The target is a transglutaminase family protein from Sulfurovum sp. bin170, or possibly one domain of it.

Target sequence: MQKYLEETPIVDYSNKKVYSLAMNLANGCKTDTQITKKCFEYVRDNINHSGDYRDEITTYKASDVLKYKTGWCYAKSHLLAGLLRANGIPTGFCYQRLSCSEYKKDIYCLHGLNSIYLKEFGWYRVDARGNKEGVNAQFNPPHEQLAFKIEEHEFDLPVIYSEPLDEVVCALKKYKNYDEMIENFPDVESQYV

The starting design is a helical minibinder of 63 residues: MSLFRRLQQEMGGNTAQALDDLDLSVKEFMRYLYEFAELNKGNPDAITAEDFVEYLKRKVAER

Here is the predicted structure of the unmutated complex.
């Protein structure tokens, strides 16, 4: 459980802005469930999804995601983990291998999201990528309501990771903007990574 | 709920102001919060966020 609470170079919640936001979002909350809802909705609604907005930077550290108000799904999951871990709420990283396009079924990539430990519900997944037409991710425990439904040949990776996958971090560090990222989304071919 | 977490939550939105007013890094703040919670674990219900702020002021004055 402690590894899901740790600060890391990527999940850098001792950054003053990240820590202060985490405490401000928890203000007035009585339970971890309430804190989680506030943090989830903040990240979902107040941080651009870099693909939806075609942003010209690629972020990966929680502090940079907050600073620039943009991130790909993976990076947004890093900020959400920072906000929750700062509040003492165990938070991990989850991935789905999804088709990148209905028109290009041979192209698959990872989608990143979080799992959060809440004593009322156990490990519960949330997806703060950002809502749009056809995407309605919500915090609705005990029922999951993620951004995407698993379709044929897609799968969840079964592990709740305490740190982002190396493949994800490497891609976010290497590819600087929307145009580079859309040609180089991280992927894994096995659900057993 | 541990005293550490209760005090963290009671500080809440006042944390940003305390960091600025006392010229504290987040790591210093978290260290003092842990220390204060440990010192008072024997009687946690009597302890308030105001008590913690006074503790912080003393620790800063000792620097």

The site lies on target helices and loops carrying K16, Y19, M23, A26, N27, D32 and I35, together with the stretch from A86 to I89. It mixes charged, polar and hydrophobic groups. Every structure and binding outcome described here is computed rather than measured. Each step modifies the incumbent, the best design so far.

## Step 1: V26A

V26A, in binder helix 3, ranks lower than the starting design. Alanine removes the branched hydrophobic surface of valine, but neither design can be placed reliably on the target, so no particular contact accounts for the loss.

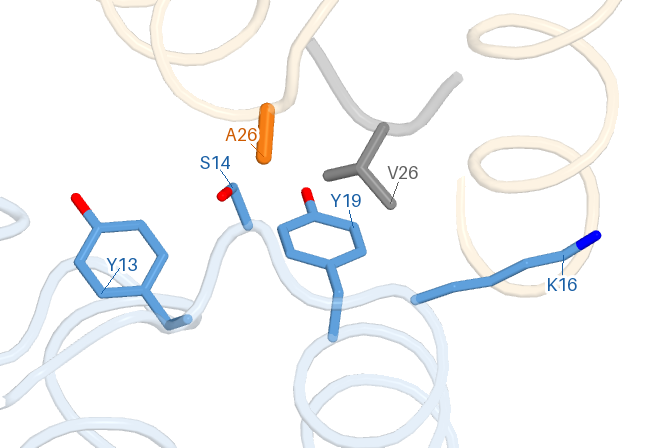
V26A is shown with the old side chain in gray, the new one in orange, and target Y13, S14, K16 and Y19 in blue. In every panel, a dashed line is a polar contact in that particular model; some don't hold up in repeat predictions, and the text doesn't count them.

## Step 2: V26H

With V26H at the same position, predicted affinity falls. Histidine brings a larger, more polar ring, though the binding mode remains too uncertain to say what it meets. Valine stays.

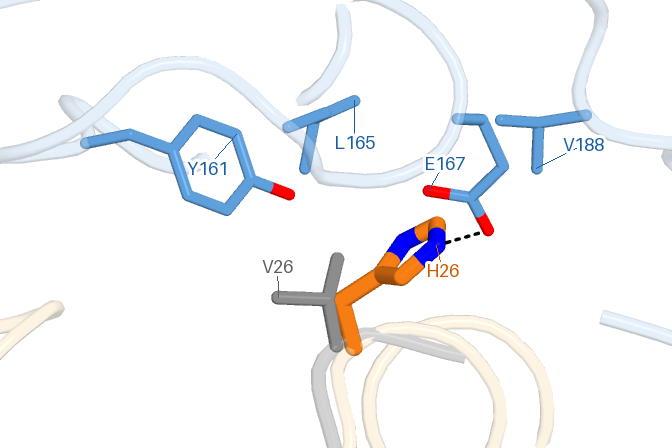
V26H is shown near target Y161, L165, E167 and V188, with the old binder laid onto the new pose.

## Step 3: L19N/V26I

L19N/V26I leaves predicted binding essentially unchanged. The pair puts an amide on helix 2 and a slightly larger branched side chain on helix 3. There is still no dependable pose to interpret, and the starting design remains the incumbent.

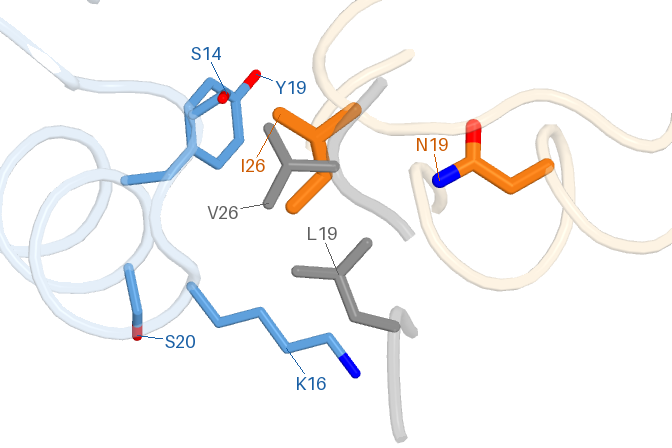
L19N/V26I appears with target S14, K16, Y19 and S20.

## Step 4: M30R

M30R, in helix 3, is predicted to bind far better and becomes the incumbent. The binder now adopts a well-defined pose, with R30 lying against target Y19 and hydrogen bonding to it. Arginine is long and flexible like methionine but ends in hydrogen-bond donors. That combination probably suits a tyrosine, which offers both a ring and a polar hydroxyl.

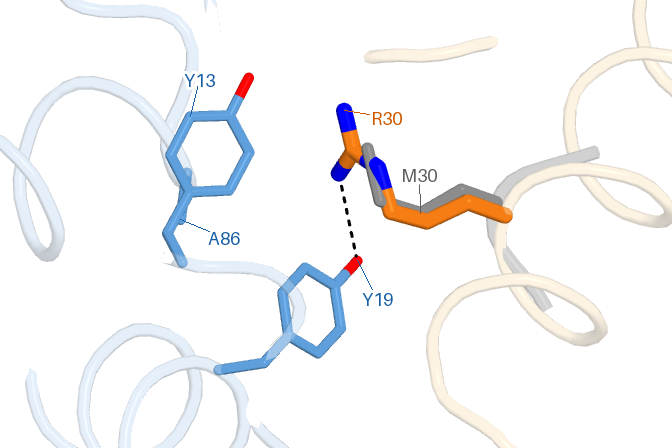
M30R is shown with target Y13, Y19 and A86.

## Step 5: Q8L/G12F

Q8L/G12F, in helix 1 and the following loop, sharply reduces predicted binding. In the incumbent, Q8 hydrogen bonds to target Y19 and the backbone of A86 while resting on M23, which binder G12 only grazes. The variant has no reliable pose. Leucine cannot make those hydrogen bonds, and phenylalanine may strain the loop, so either substitution could be responsible.

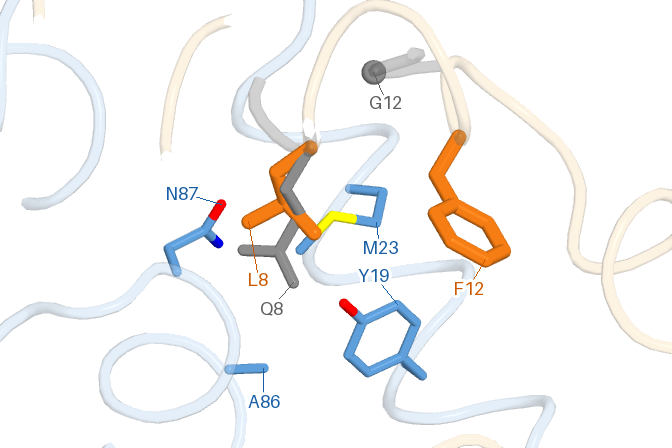
Q8L/G12F is drawn with target Y19, M23, A86 and N87.

## Step 6: T15I

T15I, in helix 2, ranks lower than the incumbent. Threonine and isoleucine both sit against target Y19 and M23, so the contacts do not explain the difference. Added hydrophobicity brings no predicted benefit here, even beside a ring and a methionine.

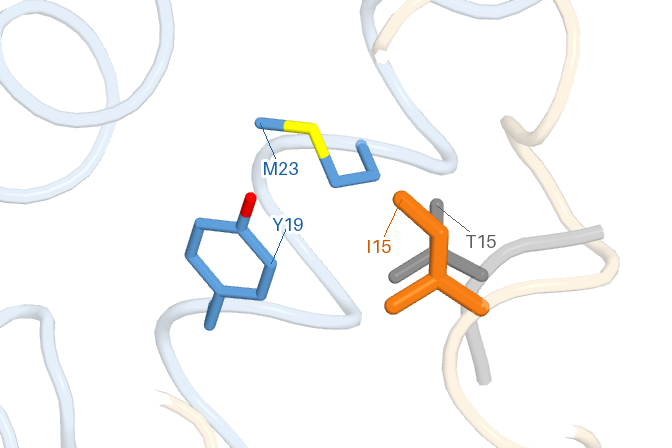
T15I appears beside target Y19 and M23.

## Step 7: R5I

Predicted affinity falls steeply with R5I in helix 1. Binder R5 forms a salt bridge with target D32, hydrogen bonds to the backbone of N87 and lies against G88. Isoleucine lacks the charge, the donors and the reach for this, which may be why the pose becomes uncertain.

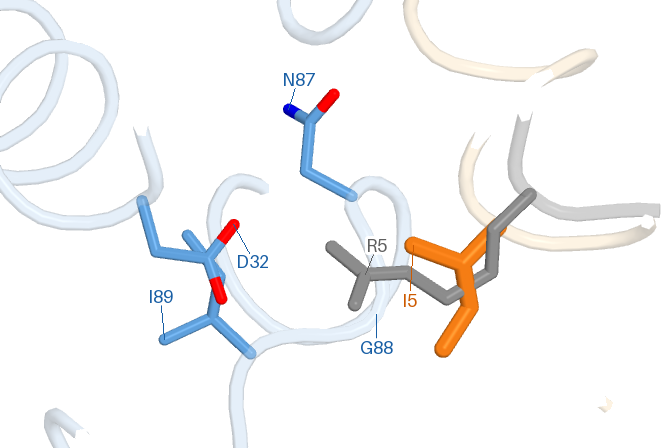
R5I is shown with target D32, N87, G88 and I89.

## Step 8: Q9L

Q9L, one turn along helix 1, improves predicted binding and is carried forward with M30R. Glutamine just brushes target I35, whereas leucine makes light contact with A26, C29 and I35. These target side chains form a small nonpolar patch, which plausibly prefers a hydrocarbon to an amide.

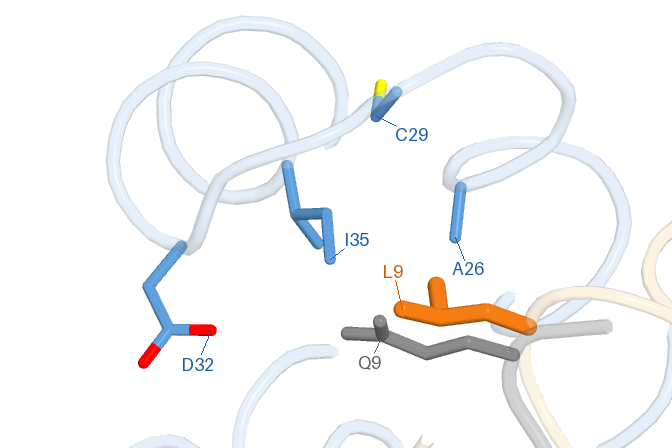
Q9L is drawn with target A26, C29, D32 and I35.

## Step 9: L9F

L9F ranks far lower than the new incumbent. Phenylalanine presses against target C29 and I35, which leucine touches only lightly. Closer contact need not mean a better fit: the rigid ring may be too bulky to let helix 1 sit comfortably.

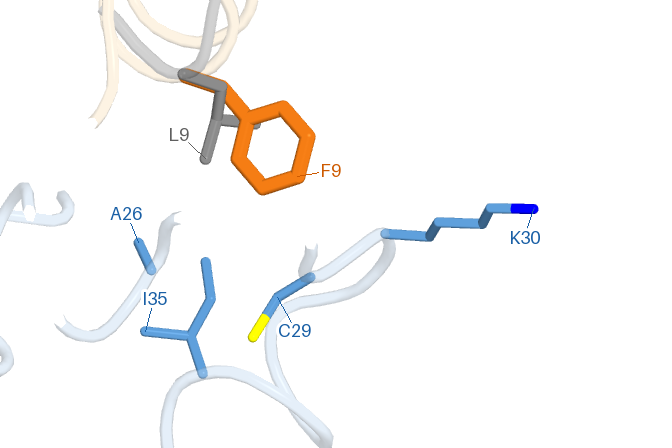
L9F appears with target A26, C29, K30 and I35.

## Step 10: Q8M/G13S

Q8M/G13S, in helix 1 and the adjoining loop, is predicted to bind far worse. Methionine contacts target M23 and N87 but gives up glutamine's hydrogen bonds to Y19 and the A86 backbone. Binder S13 keeps glycine's backbone hydrogen bond to target N27 and adds packing with N24 and N27. The lost glutamine bonds are the likelier cause, consistent with step 5, although neither step isolates position 8.

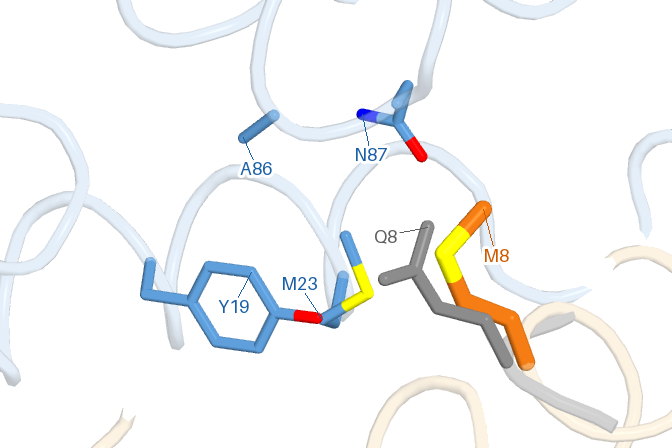
Q8M is shown with target Y19, M23, A86 and N87.

## Step 11: G13E/F29Y

With G13E/F29Y, in the loop and helix 3, predicted affinity rises greatly, and both substitutions join the incumbent. Binder E13 retains the backbone hydrogen bond to target N27 and now also rests against that residue. Binder Y29 meets target Y19, as phenylalanine does. Replacing glycine may steady the loop, and the added hydroxyl may suit a partly exposed ring, but the contacts change little for so large a gain, and the two effects cannot be separated.

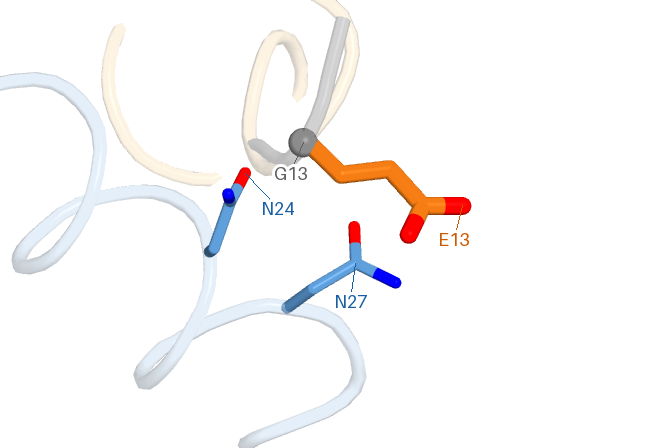
G13E is drawn beside target N24 and N27.

## Step 12: E13D/R30L

Predicted binding is reduced by E13D/R30L, again in the loop and helix 3. Aspartate hydrogen bonds to and lies against target N24 and N27, in place of the backbone bond to N27. Leucine keeps contact with target Y19 but loses arginine's hydrogen bond.

The effects spread to helix 1. Binder R5 gains a hydrogen bond and packing with target N87 but loses its salt bridge to D32, and binder L9 comes away from target A26. The new interactions apparently fail to repay these losses.

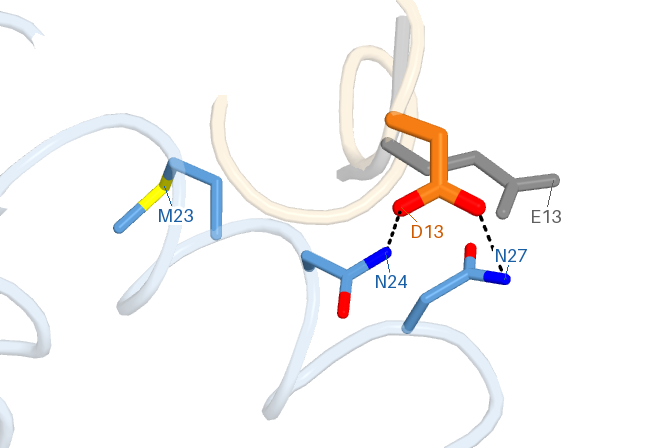
E13D appears with target M23, N24 and N27.

## Step 13: R5G

R5G ranks far lower. The salt bridge to target D32 and the contacts with N87 and G88 disappear, leaving glycine with no persistent partner. Glycine may also loosen helix 1, but the similarly large drop with isoleucine points to the arginine's interactions themselves.

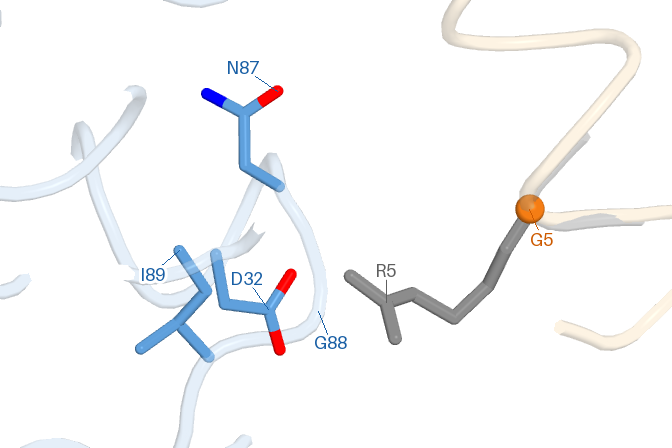
R5G is shown with target D32, N87, G88 and I89.

## Step 14: R30S

R30S makes predicted affinity fall sharply. Without arginine's packing and hydrogen bond to target Y19, the binder can no longer be placed with confidence. Serine can form hydrogen bonds, but it is probably too short to reach from helix 3.

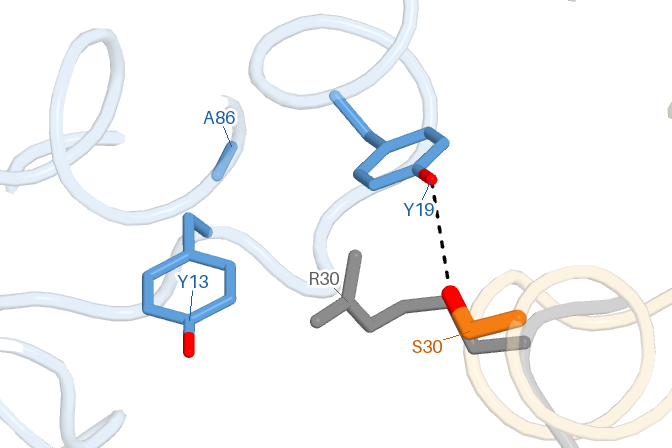
R30S is drawn with target Y13, Y19 and A86.

## Step 15: L9F

L9F, now on the incumbent carrying G13E/F29Y, is again predicted to bind far worse. Here leucine sits against target A26, while phenylalanine contacts both A26 and I35. The same result in two backgrounds strengthens the inference that this patch accommodates an aromatic ring poorly.

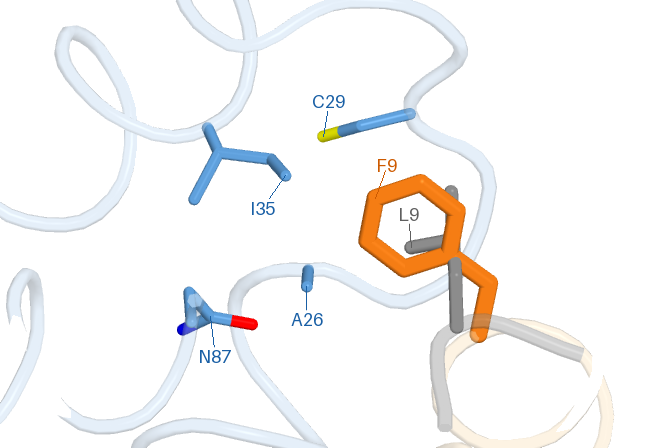
L9F appears with target A26, C29, I35 and N87.

## Step 16: D20Y

D20Y, in helix 2, greatly reduces predicted binding. Aspartate forms a salt bridge with target K16, whereas tyrosine merely lies against it, and binder L19 loses its own contact with that lysine. The charge pair may do double duty, attracting the lysine's tip while holding its hydrocarbon stem against the leucine.

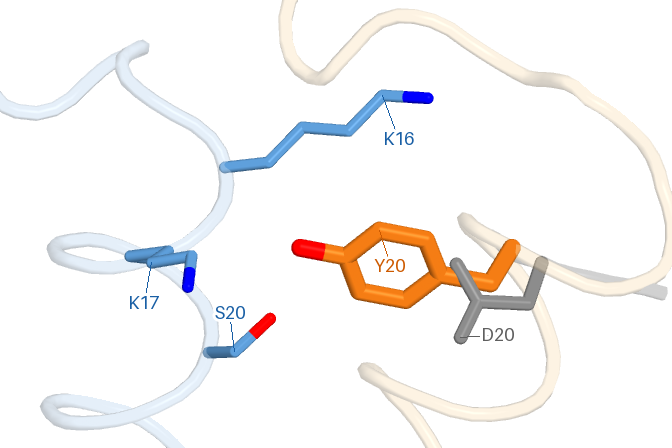
D20Y is shown with target K16, K17 and S20.

## Step 17: L19M/R30N

L19M/R30N, in helices 2 and 3, ranks far lower. The incumbent's L19 rests on target K16 and its R30 engages target Y19, but the variant's pose is too uncertain to assign contacts. Asparagine, like serine, may lack the necessary reach, though the methionine could also contribute.

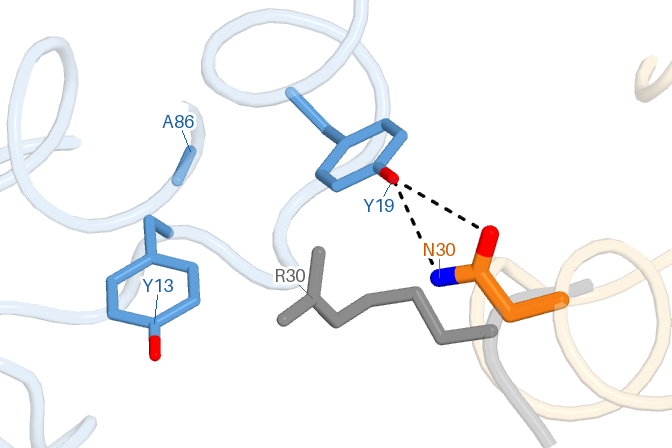
R30N is drawn with target Y13, Y19 and A86.

## What the predictions favor

The best design is the one from step 11. It carries Q9L/G13E/F29Y/M30R, ranks far higher than the start and has a confidently predicted interface.

Final sequence: MSLFRRLQLEMGENTAQALDDLDLSVKEYRRYLYEFAELNKGNPDAITAEDFVEYLKRKVAER

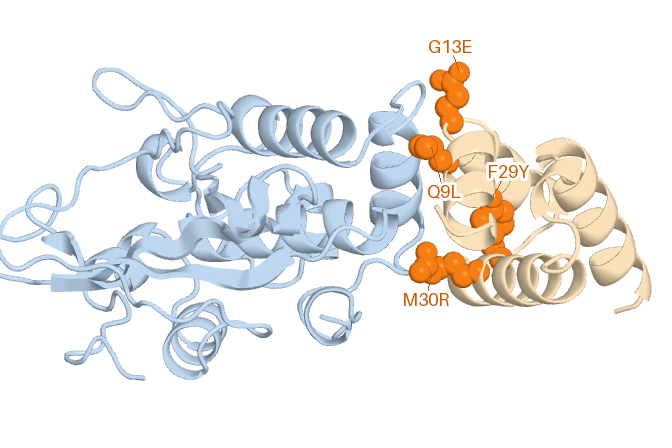
The whole final complex is shown with the target in pale blue, the binder in pale orange and the side chains that differ from the start as orange spheres.

The predictions favor a binder that surrounds target Y19, here with Q8, T15, V26, Y29 and R30. Position 30 appears to need both length and hydrogen bonding, as arginine supplies. Glutamine's amide seems to suit position 8, and threonine is preferred to isoleucine at 15. Binder V26 also meets target S14 and K16, and binder K27, never varied, contacts S14.

Around this center, the predictions favor complementary charges: binder R5 for target D32, and binder D20 for target K16, with binder L19 alongside. Position 9 does best with a medium aliphatic side chain near target A26. Binder E13, against target N27, and binder Y29 are supported only as a pair.

The changes to avoid are shorter side chains at binder position 30, a bulky ring at 9, and any trade of a salt bridge or hydrogen bond at 5, 8 or 20 for packing alone.